The target is a sugar hydrolase from Actinomycetes: MLTSPARHVVAAALALASLGATSTPSAASHAQPRAVLAADGLPSAQDLLDAAQSCRRVSHGTFRASLPGHADVPVCRAGNAYVWRSSMSIDCDGRTAAQCSRSTDGDAFAPETAVDQSDGRPFNAATTPYVVLPRPDNPTWSYRDAGISPGDVAAVIYNGHVEYAVFADVGPRQQIGEASYATAAALGIDPDPSNGGTRGDVTYVLFPHTRPNPVESHYQAVQRGRAAAALLVSR

The starting binder is a nanobody (VHH), numbered sequentially along its chain: EVQLVESGGGLVQPGGSLTLSCAASGFTSGIRRMAWYRQAPGKKRELVAYITWNGSTDYMKSVKGRFTISRDNAKNSVYLQMNSLRAEDTAVYYCAARIVFTIDDYWGQGTLVTVSS

A model of the two together, with the target as the first chain:
Amino acid sequence: MLTSPARHVVAAALALASLGATSTPSAASHAQPRAVLAADGLPSAQDLLDAAQSCRRVSHGTFRASLPGHADVPVCRAGNAYVWRSSMSIDCDGRTAAQCSRSTDGDAFAPETAVDQSDGRPFNAATTPYVVLPRPDNPTWSYRDAGISPGDVAAVIYNGHVEYAVFADVGPRQQIGEASYATAAALGIDPDPSNGGTRGDVTYVLFPHTRPNPVESHYQAVQRGRAAAALLVSR
Amino acid sequence: EVQLVESGGGLVQPGGSLTLSCAASGFTSGIRRMAWYRQAPGKKRELVAYITWNGSTDYMKSVKGRFTISRDNAKNSVYLQMNSLRAEDTAVYYCAARIVFTIDDYWGQGTLVTVSS
């Protein structure tokens, strides 16, 4: 039920209304109120949501937002980006930390991530924002077929906030909508691995060819993600 | 052709020691880390220890202090020294290698370790 197709209909309507395009006969000669850009000129959460509205479904079927749950999350394409709207389930896999361990996550804790840091160690879910993609040998949508590489950056949008997170882990074949403890914390989502997360309204925008160097550098993830987001918004 | 060849498994009494070896060949890209996994009958495969290209190591809790992973970069080989072996260490042990910027591991065929009287 989460992230239903009805949001695609709303997204199309919002895109048409947000830029004053309906009054355009004079747009070149009049300053229409456009959506206010963020103070620093970077793409806002709303700019990204608007740009992602015109999104062509590319998945064969749908994923679940959570397990258990209904399979109602398609993956679609906006420009060069891949988009899905889902819940957020908290992934705490990787290096042991106070917030992410067998003590906090029980048997669900895995002491590795699918993608290693440049030094060969697993990511630290408690400190590094990352997103999780479904195992690529699924029938619905494969990041591998989409040309997405380990470490590529997603913009994660929730409640007017944007956080940039690298693709660093792989989850169940049937689920999309997992992110690290650090991703949730940065977005104001309860990051508790057992009871946290959020039921819906998280938008993920994944950009091919954006892997930071080194892959664990959040600073570079933000820089490369913002650059890709700006290109998506300006198309 | 990429190959990982394990050796050194066998039957050992509780409290005994074994050294496992894994020789890697055929890699054209850098190996980011090498690891030992084990799988007991009816159980899921679990990570035992890893060593990274720059020498960092980590161990599962139940083997820390008893097992030591090491490498010889000139031979593209990794070793697992297993001391103070217990019946619960009985498993097929697998060597795995992960290269730069991939998610897929390369796997050896496995070597059986049996700890029994």

All structures here are computed, and every effect on binding is a prediction drawn from them, not a measurement.

Imagine a binder that differs from the starting design only by R32I, in CDR1. How would its affinity compare? It is predicted to be higher. The binder's R32 hydrogen-bonds to the backbone of target Q117 and rests against S118 and G120. I32 gives up that bond and lies against target D116 and G120 as the pose shifts. A compact, branched side chain may fit this loop better than a long, flexible one. This variant becomes the incumbent, the best design so far and the one on which new substitutions are made.

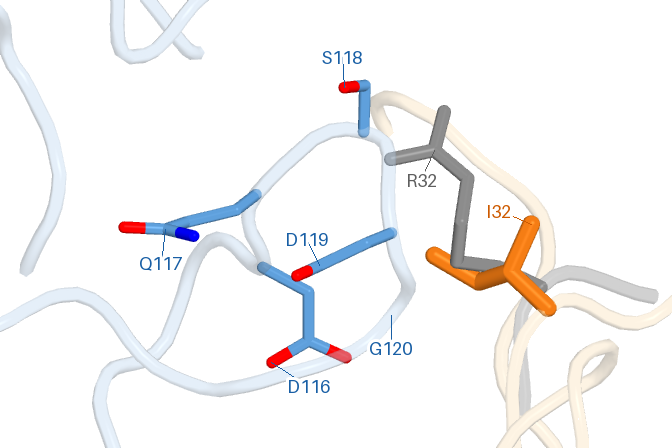
R32I beside target residues D116 to G120, with the old side chain in gray, the new one in orange and the target's residues in blue. Each close-up shows one of several predicted models, with close polar atoms joined by dashes; the description keeps to bonds found in a majority of the models.

Does S56D, in CDR2, compromise recognition of the target? Yes, predicted recognition suffers badly. The binder's S56 has no consistent target contact in the incumbent, yet with aspartate there the nanobody cannot be placed reliably. No lost contact explains this, although the added negative charge may be unwelcome.

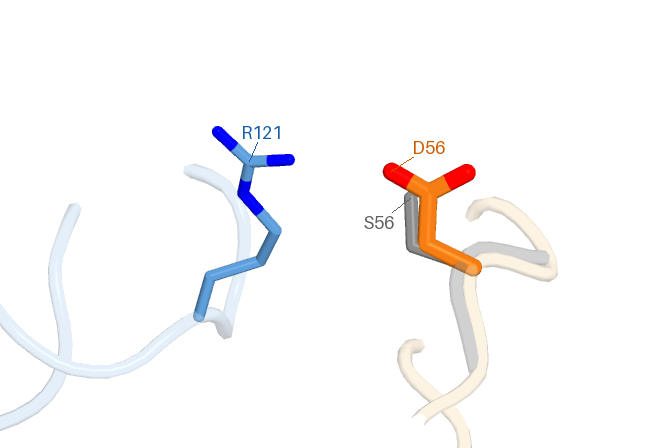
S56D laid onto the incumbent's pose, near target R121.

Does the variant with I32R in CDR1 and T102S in CDR3 hold on to the target more tightly? Seemingly not; its predicted grip loosens. The restored R32 hydrogen-bonds to the backbone of target S118 and meets G120, but lacks isoleucine's contact with D116. Binder position 102 only grazes the target with either side chain, while binder T52 gains a contact with target R121. The result agrees with the earlier preference for I32, though T102S may share the blame.

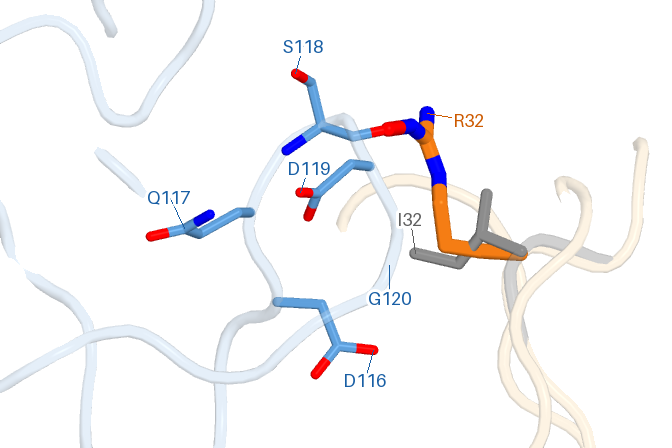
I32R beside target residues D116 to G120.

Should the variant with W53Q and S56D, both in CDR2, be considered a downgrade from the incumbent? Yes, it is a predicted downgrade. The binder's W53 hydrogen-bonds to the backbone of target S118 and leans on D119, whereas Q53 merely brushes S118. D56 finds no lasting partner, and binder R98 loses its salt bridge to target E112. Losing the ring looks costly, but S56D alone fares worse than this pair, so the decline cannot be pinned on W53Q.

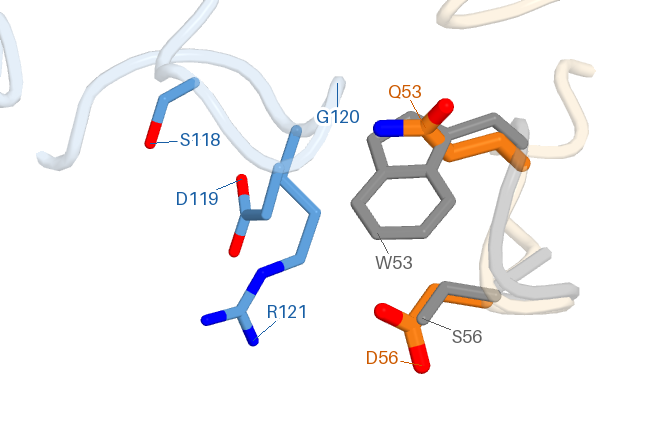
W53Q and S56D with target S118, D119, G120 and R121.

Suppose the incumbent takes on F101L and T102E, in CDR3. How would its affinity compare? The computed affinity is higher. The binder's F101 lies against target R211, while L101 reaches both R211 and V215. E102, like the threonine it replaces, hardly meets the target. Leucine may nestle better into this patch, but neither substitution is tested alone, so the credit stays with the pair. Both join R32I in the new incumbent.

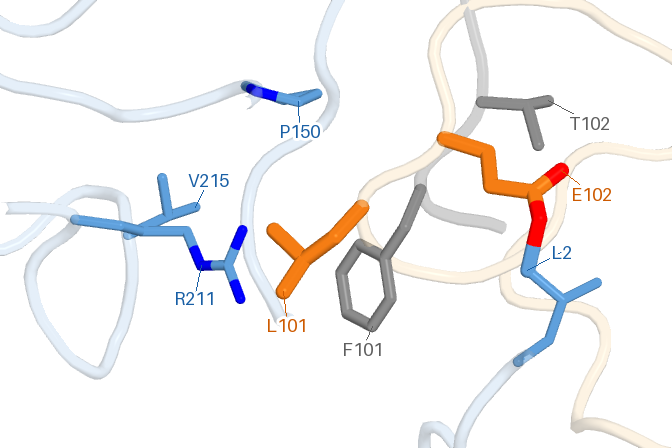
F101L and T102E with target L2, P150, R211 and V215.

Does I103P, in CDR3, impair recognition of the target? Yes, severely, according to the prediction. The binder's I103 sits in a hydrophobic cluster formed by target A114, V115, Y143, P150, F167 and V170. With proline, no dependable binding arrangement emerges. Proline has less reach and constrains the backbone, so it probably leaves this site underfilled and may distort the loop.

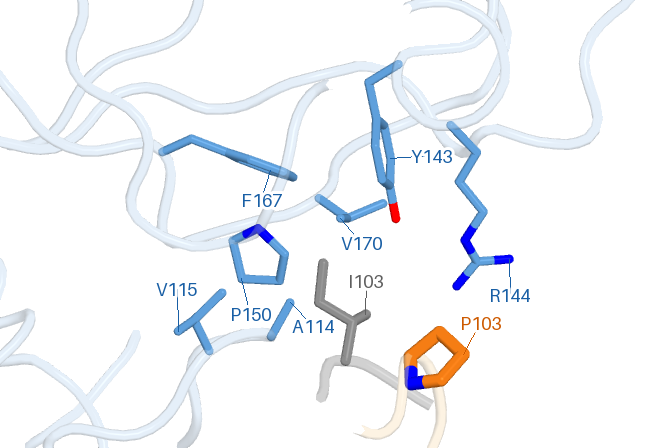
I103P laid onto the incumbent's pose, among target A114, V115, Y143, P150, F167 and V170.

Does the variant with S29F in CDR1 and V100P in CDR3 grip the target more firmly? Apparently not; its modelled hold weakens. Neither position touches the target steadily before or after, but binder I32 loses the contacts it makes in the incumbent with target S118 and G120. That suggests an indirect effect on loop shape, which either substitution could cause.

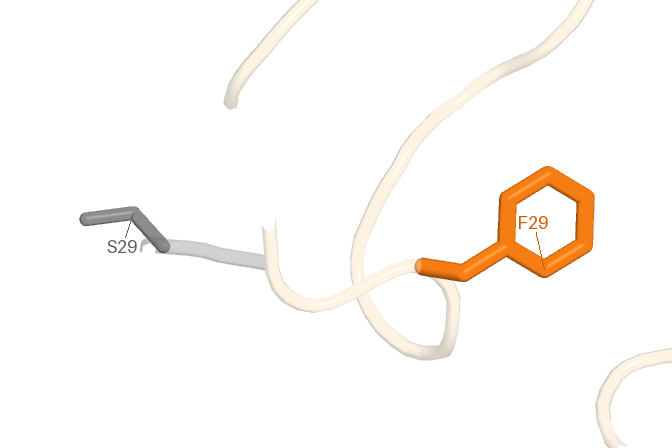
S29F with the incumbent laid onto the variant's pose and no target residue close enough to draw.

Would Y50E, in CDR2, count as a step down from the incumbent? Yes, a large one in predicted binding. The binder's Y50 lies against target R121 and P122, and the glutamate variant has no trustworthy placement. An acid might seem a natural partner for R121, but the ring offers a broad face to arginine and proline alike, which glutamate probably cannot replace.

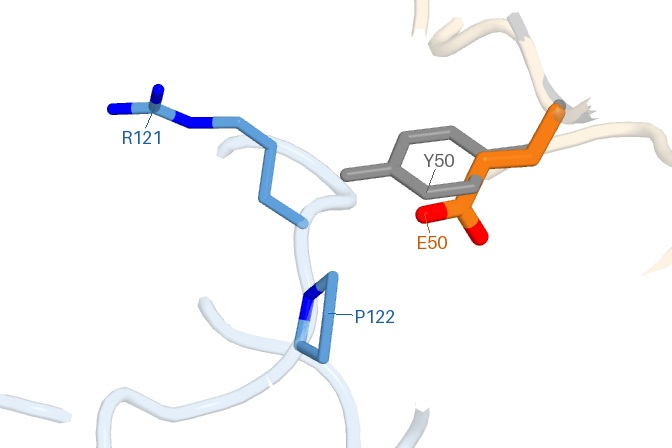
Y50E laid onto the incumbent's pose, beside target R121 and P122.

Picture the incumbent with only N54D changed, in CDR2. Where would its affinity stand? It is expected to be lower. Both side chains just skim target D119, so the contacts themselves show no difference. A plausible cause is repulsion, since a neutral amide becomes a negative charge next to a target aspartate.

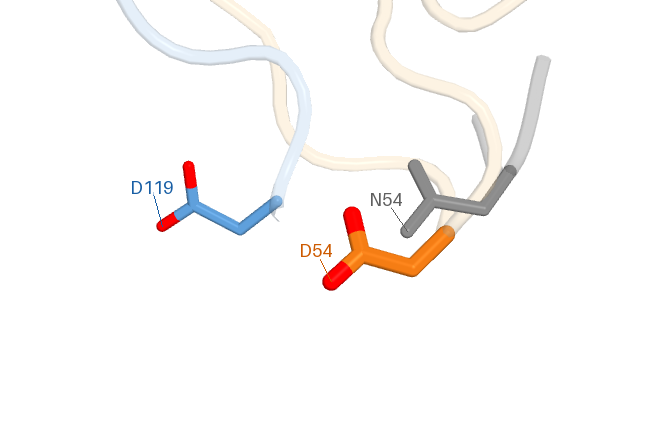
N54D beside target D119.

Do G30R in CDR1 and Y50F in CDR2 together compromise recognition? Yes, computed recognition declines. The binder's F50 keeps the ring's contacts with target R121 and P122, and position 30 has no regular partner either way, but binder T52 loses its contact with target D119. The cost could come from the missing tyrosine hydroxyl or from replacing a flexible glycine; this variant cannot separate the two.

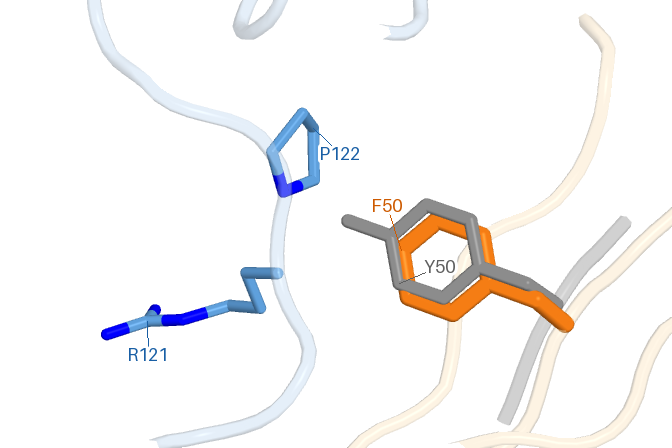
Y50F beside target R121 and P122.

Does the S29V variant, altered in CDR1, cling to the target more tightly? Seemingly not; its predicted grip is far looser. Neither serine nor valine makes a stable target contact here, so the contacts leave the drop unexplained. Both variants with a hydrophobic residue at binder position 29 lose ground, which may mean that the small, polar serine supports the shape of CDR1.

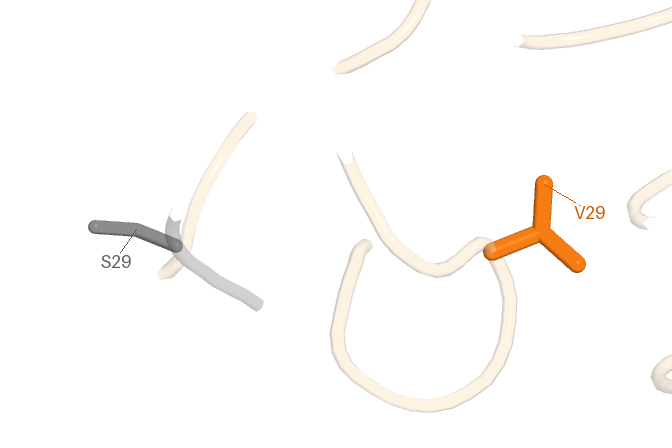
S29V with the incumbent laid onto the variant's pose and no target residue near enough to show.

Is the variant with R33F in CDR1 and W53R in CDR2 a downgrade? Yes, it is modelled as a steep one. In the incumbent, R33 forms salt bridges with target E112 and D116, and W53 hydrogen-bonds to the backbone of target S118. The variant settles into no convincing complex. Phenylalanine cannot pair with those two acids, which is a likely cause, though W53R may contribute.

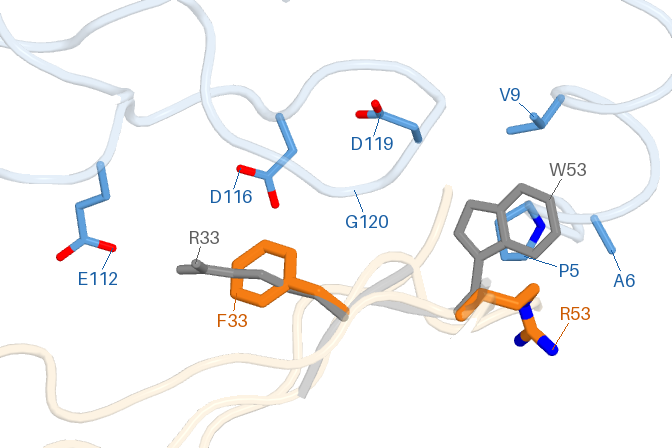
R33F and W53R laid onto the incumbent's pose, with target residues including E112, D116, D119 and G120.

Imagine that W53F, in CDR2, is the only difference from the incumbent. How would affinity compare? It is predicted to be roughly unchanged. The binder's W53 donates a hydrogen bond to the backbone of target S118; F53 cannot, and rests against target D119 instead. That bond therefore seems dispensable when another aromatic ring takes the place. With no clear gain, the incumbent keeps W53.

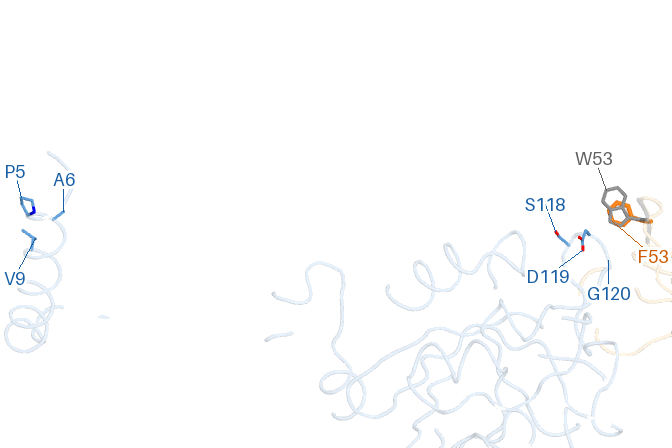
W53F with target P5, A6, V9, S118, D119 and G120.

Do R33V in CDR1 and L101E in CDR3 harm recognition of the target? Yes, predicted recognition is much poorer. The binder loses the salt bridges from R33 to target E112 and D116, along with the contacts from L101 to target R211 and V215. It adopts a different pose, with V33 against target P68 and E101 in a salt bridge with target R135. That new pairing apparently does not make up for the original site, though the damage cannot be divided between the substitutions.

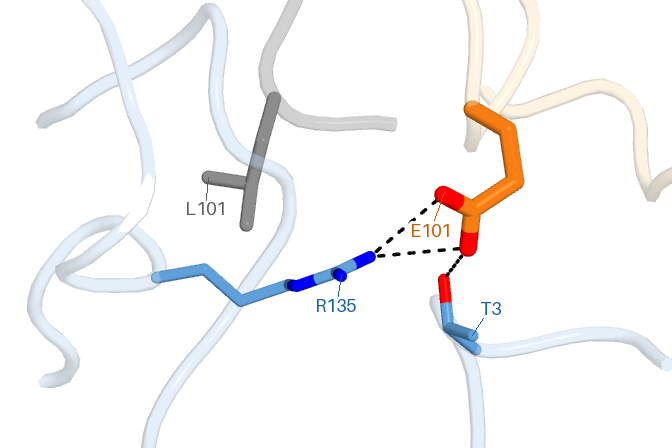
L101E with the incumbent laid onto the variant's pose, near target T3 and R135.

Does the variant with I99E and I103P, both in CDR3, hold the target more securely? It appears not; the computed hold is far weaker. The binder's I99 has no persistent target contact, but replacing I103 again removes the side chain that occupies the hydrophobic cluster around target V115, Y143 and F167, and again no reliable pose results. I103P alone is enough to do this, so little can be learned about I99E.

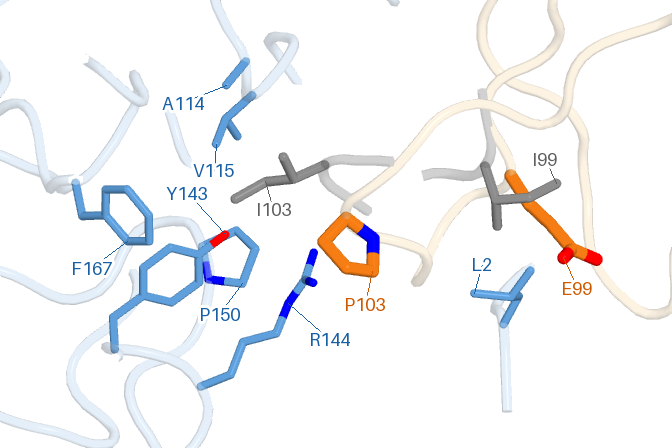
I99E and I103P laid onto the incumbent's pose, with target residues including A114, V115, Y143, P150 and F167.

Should Y50Q, in CDR2, be regarded as a downgrade? Yes, a major one by prediction. The binder gives up the ring that lies against target R121 and P122, and its placement becomes uncertain. Glutamine is neutral yet fails much as glutamate does, which points to the missing ring more than to charge. Phenylalanine's ability to keep both contacts fits that reading.

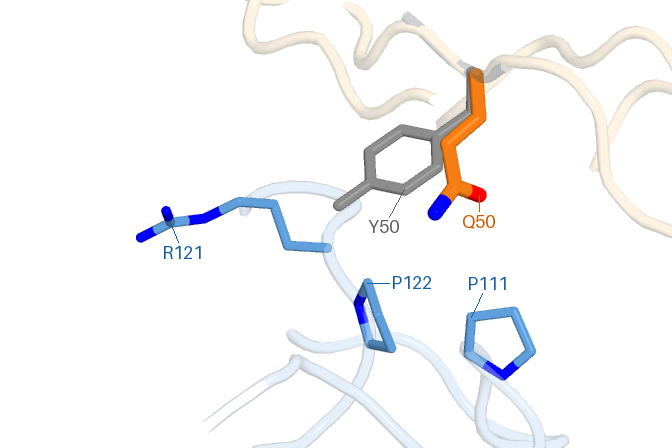
Y50Q laid onto the incumbent's pose, near target P111, R121 and P122.

Consider a binder that differs from the incumbent only by D105T, in CDR3. How would its affinity compare? It is predicted to be higher. Neither side chain engages the target steadily, but the pose shifts: binder W53 gains a contact with target D119, while binder R98 loses its salt bridge to target E112 and its hydrogen bond to the backbone of T113. These exchanges do not obviously explain a gain. Removing a negative charge may help near an acidic target loop, or may let CDR3 settle differently. D105T is carried forward.

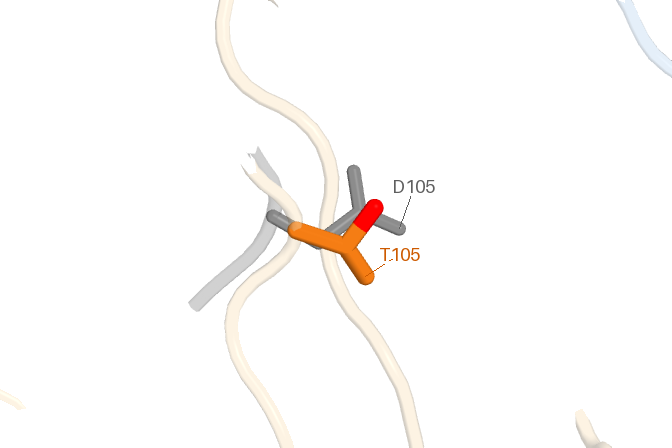
D105T, with no target residue close enough to draw.

The best design overall carries R32I, F101L, T102E and D105T. Its interface is modelled with confidence, and its predicted binding is far better than that of the starting design. Its sequence is: EVQLVESGGGLVQPGGSLTLSCAASGFTSGIIRMAWYRQAPGKKRELVAYITWNGSTDYMKSVKGRFTISRDNAKNSVYLQMNSLRAEDTAVYYCAARIVLEIDTYWGQGTLVTVSS

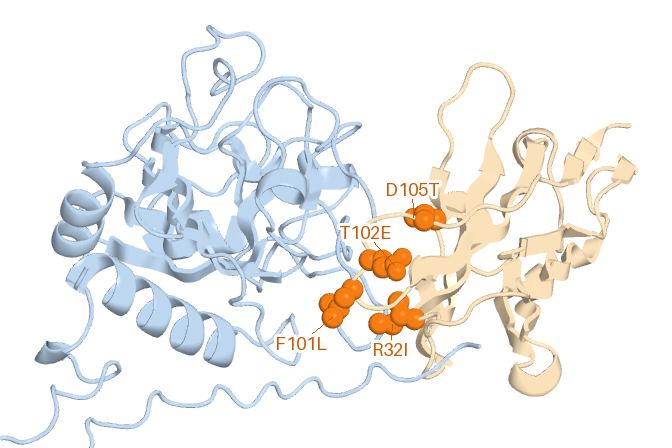
The whole final complex, with the target in pale blue, the binder in pale orange and the side chains that differ from the start as orange spheres.

The predictions favor a binder that meets the target's acidic loop with positive charge and its hydrophobic cluster with an aliphatic side chain. In the final model, binder R33 pairs with target E112 and D116, R98 pairs with D116, and framework Y37 hydrogen-bonds to E112. Binder I103 sits among target A114, V115, Y143, P150, F167 and V170, while the adjacent D104 pairs with target R144. The target's N-terminal residues, M1 to P5, also meet the binder, notably at I31 and W53. Binder I31, Y37, R98 and D104 are never varied, so their importance is inferred from contacts alone.

Around that core, the predictions favor an aromatic ring at binder position 50, with tyrosine the best supported, against target R121 and P122. They prefer isoleucine to arginine at binder position 32, beside target G120, and accept either tryptophan or phenylalanine at 53. In CDR3 they favor L101 together with E102, with the leucine against target R211 and V215, and threonine over aspartate at 105.

They disfavor proline at binder position 103, glutamate or glutamine at 50, and aspartate at 54 or 56. Both variants that remove R33 also fare very poorly, though each carries a second substitution. S29 is best left alone: even a position with no steady contact can strongly affect predicted binding.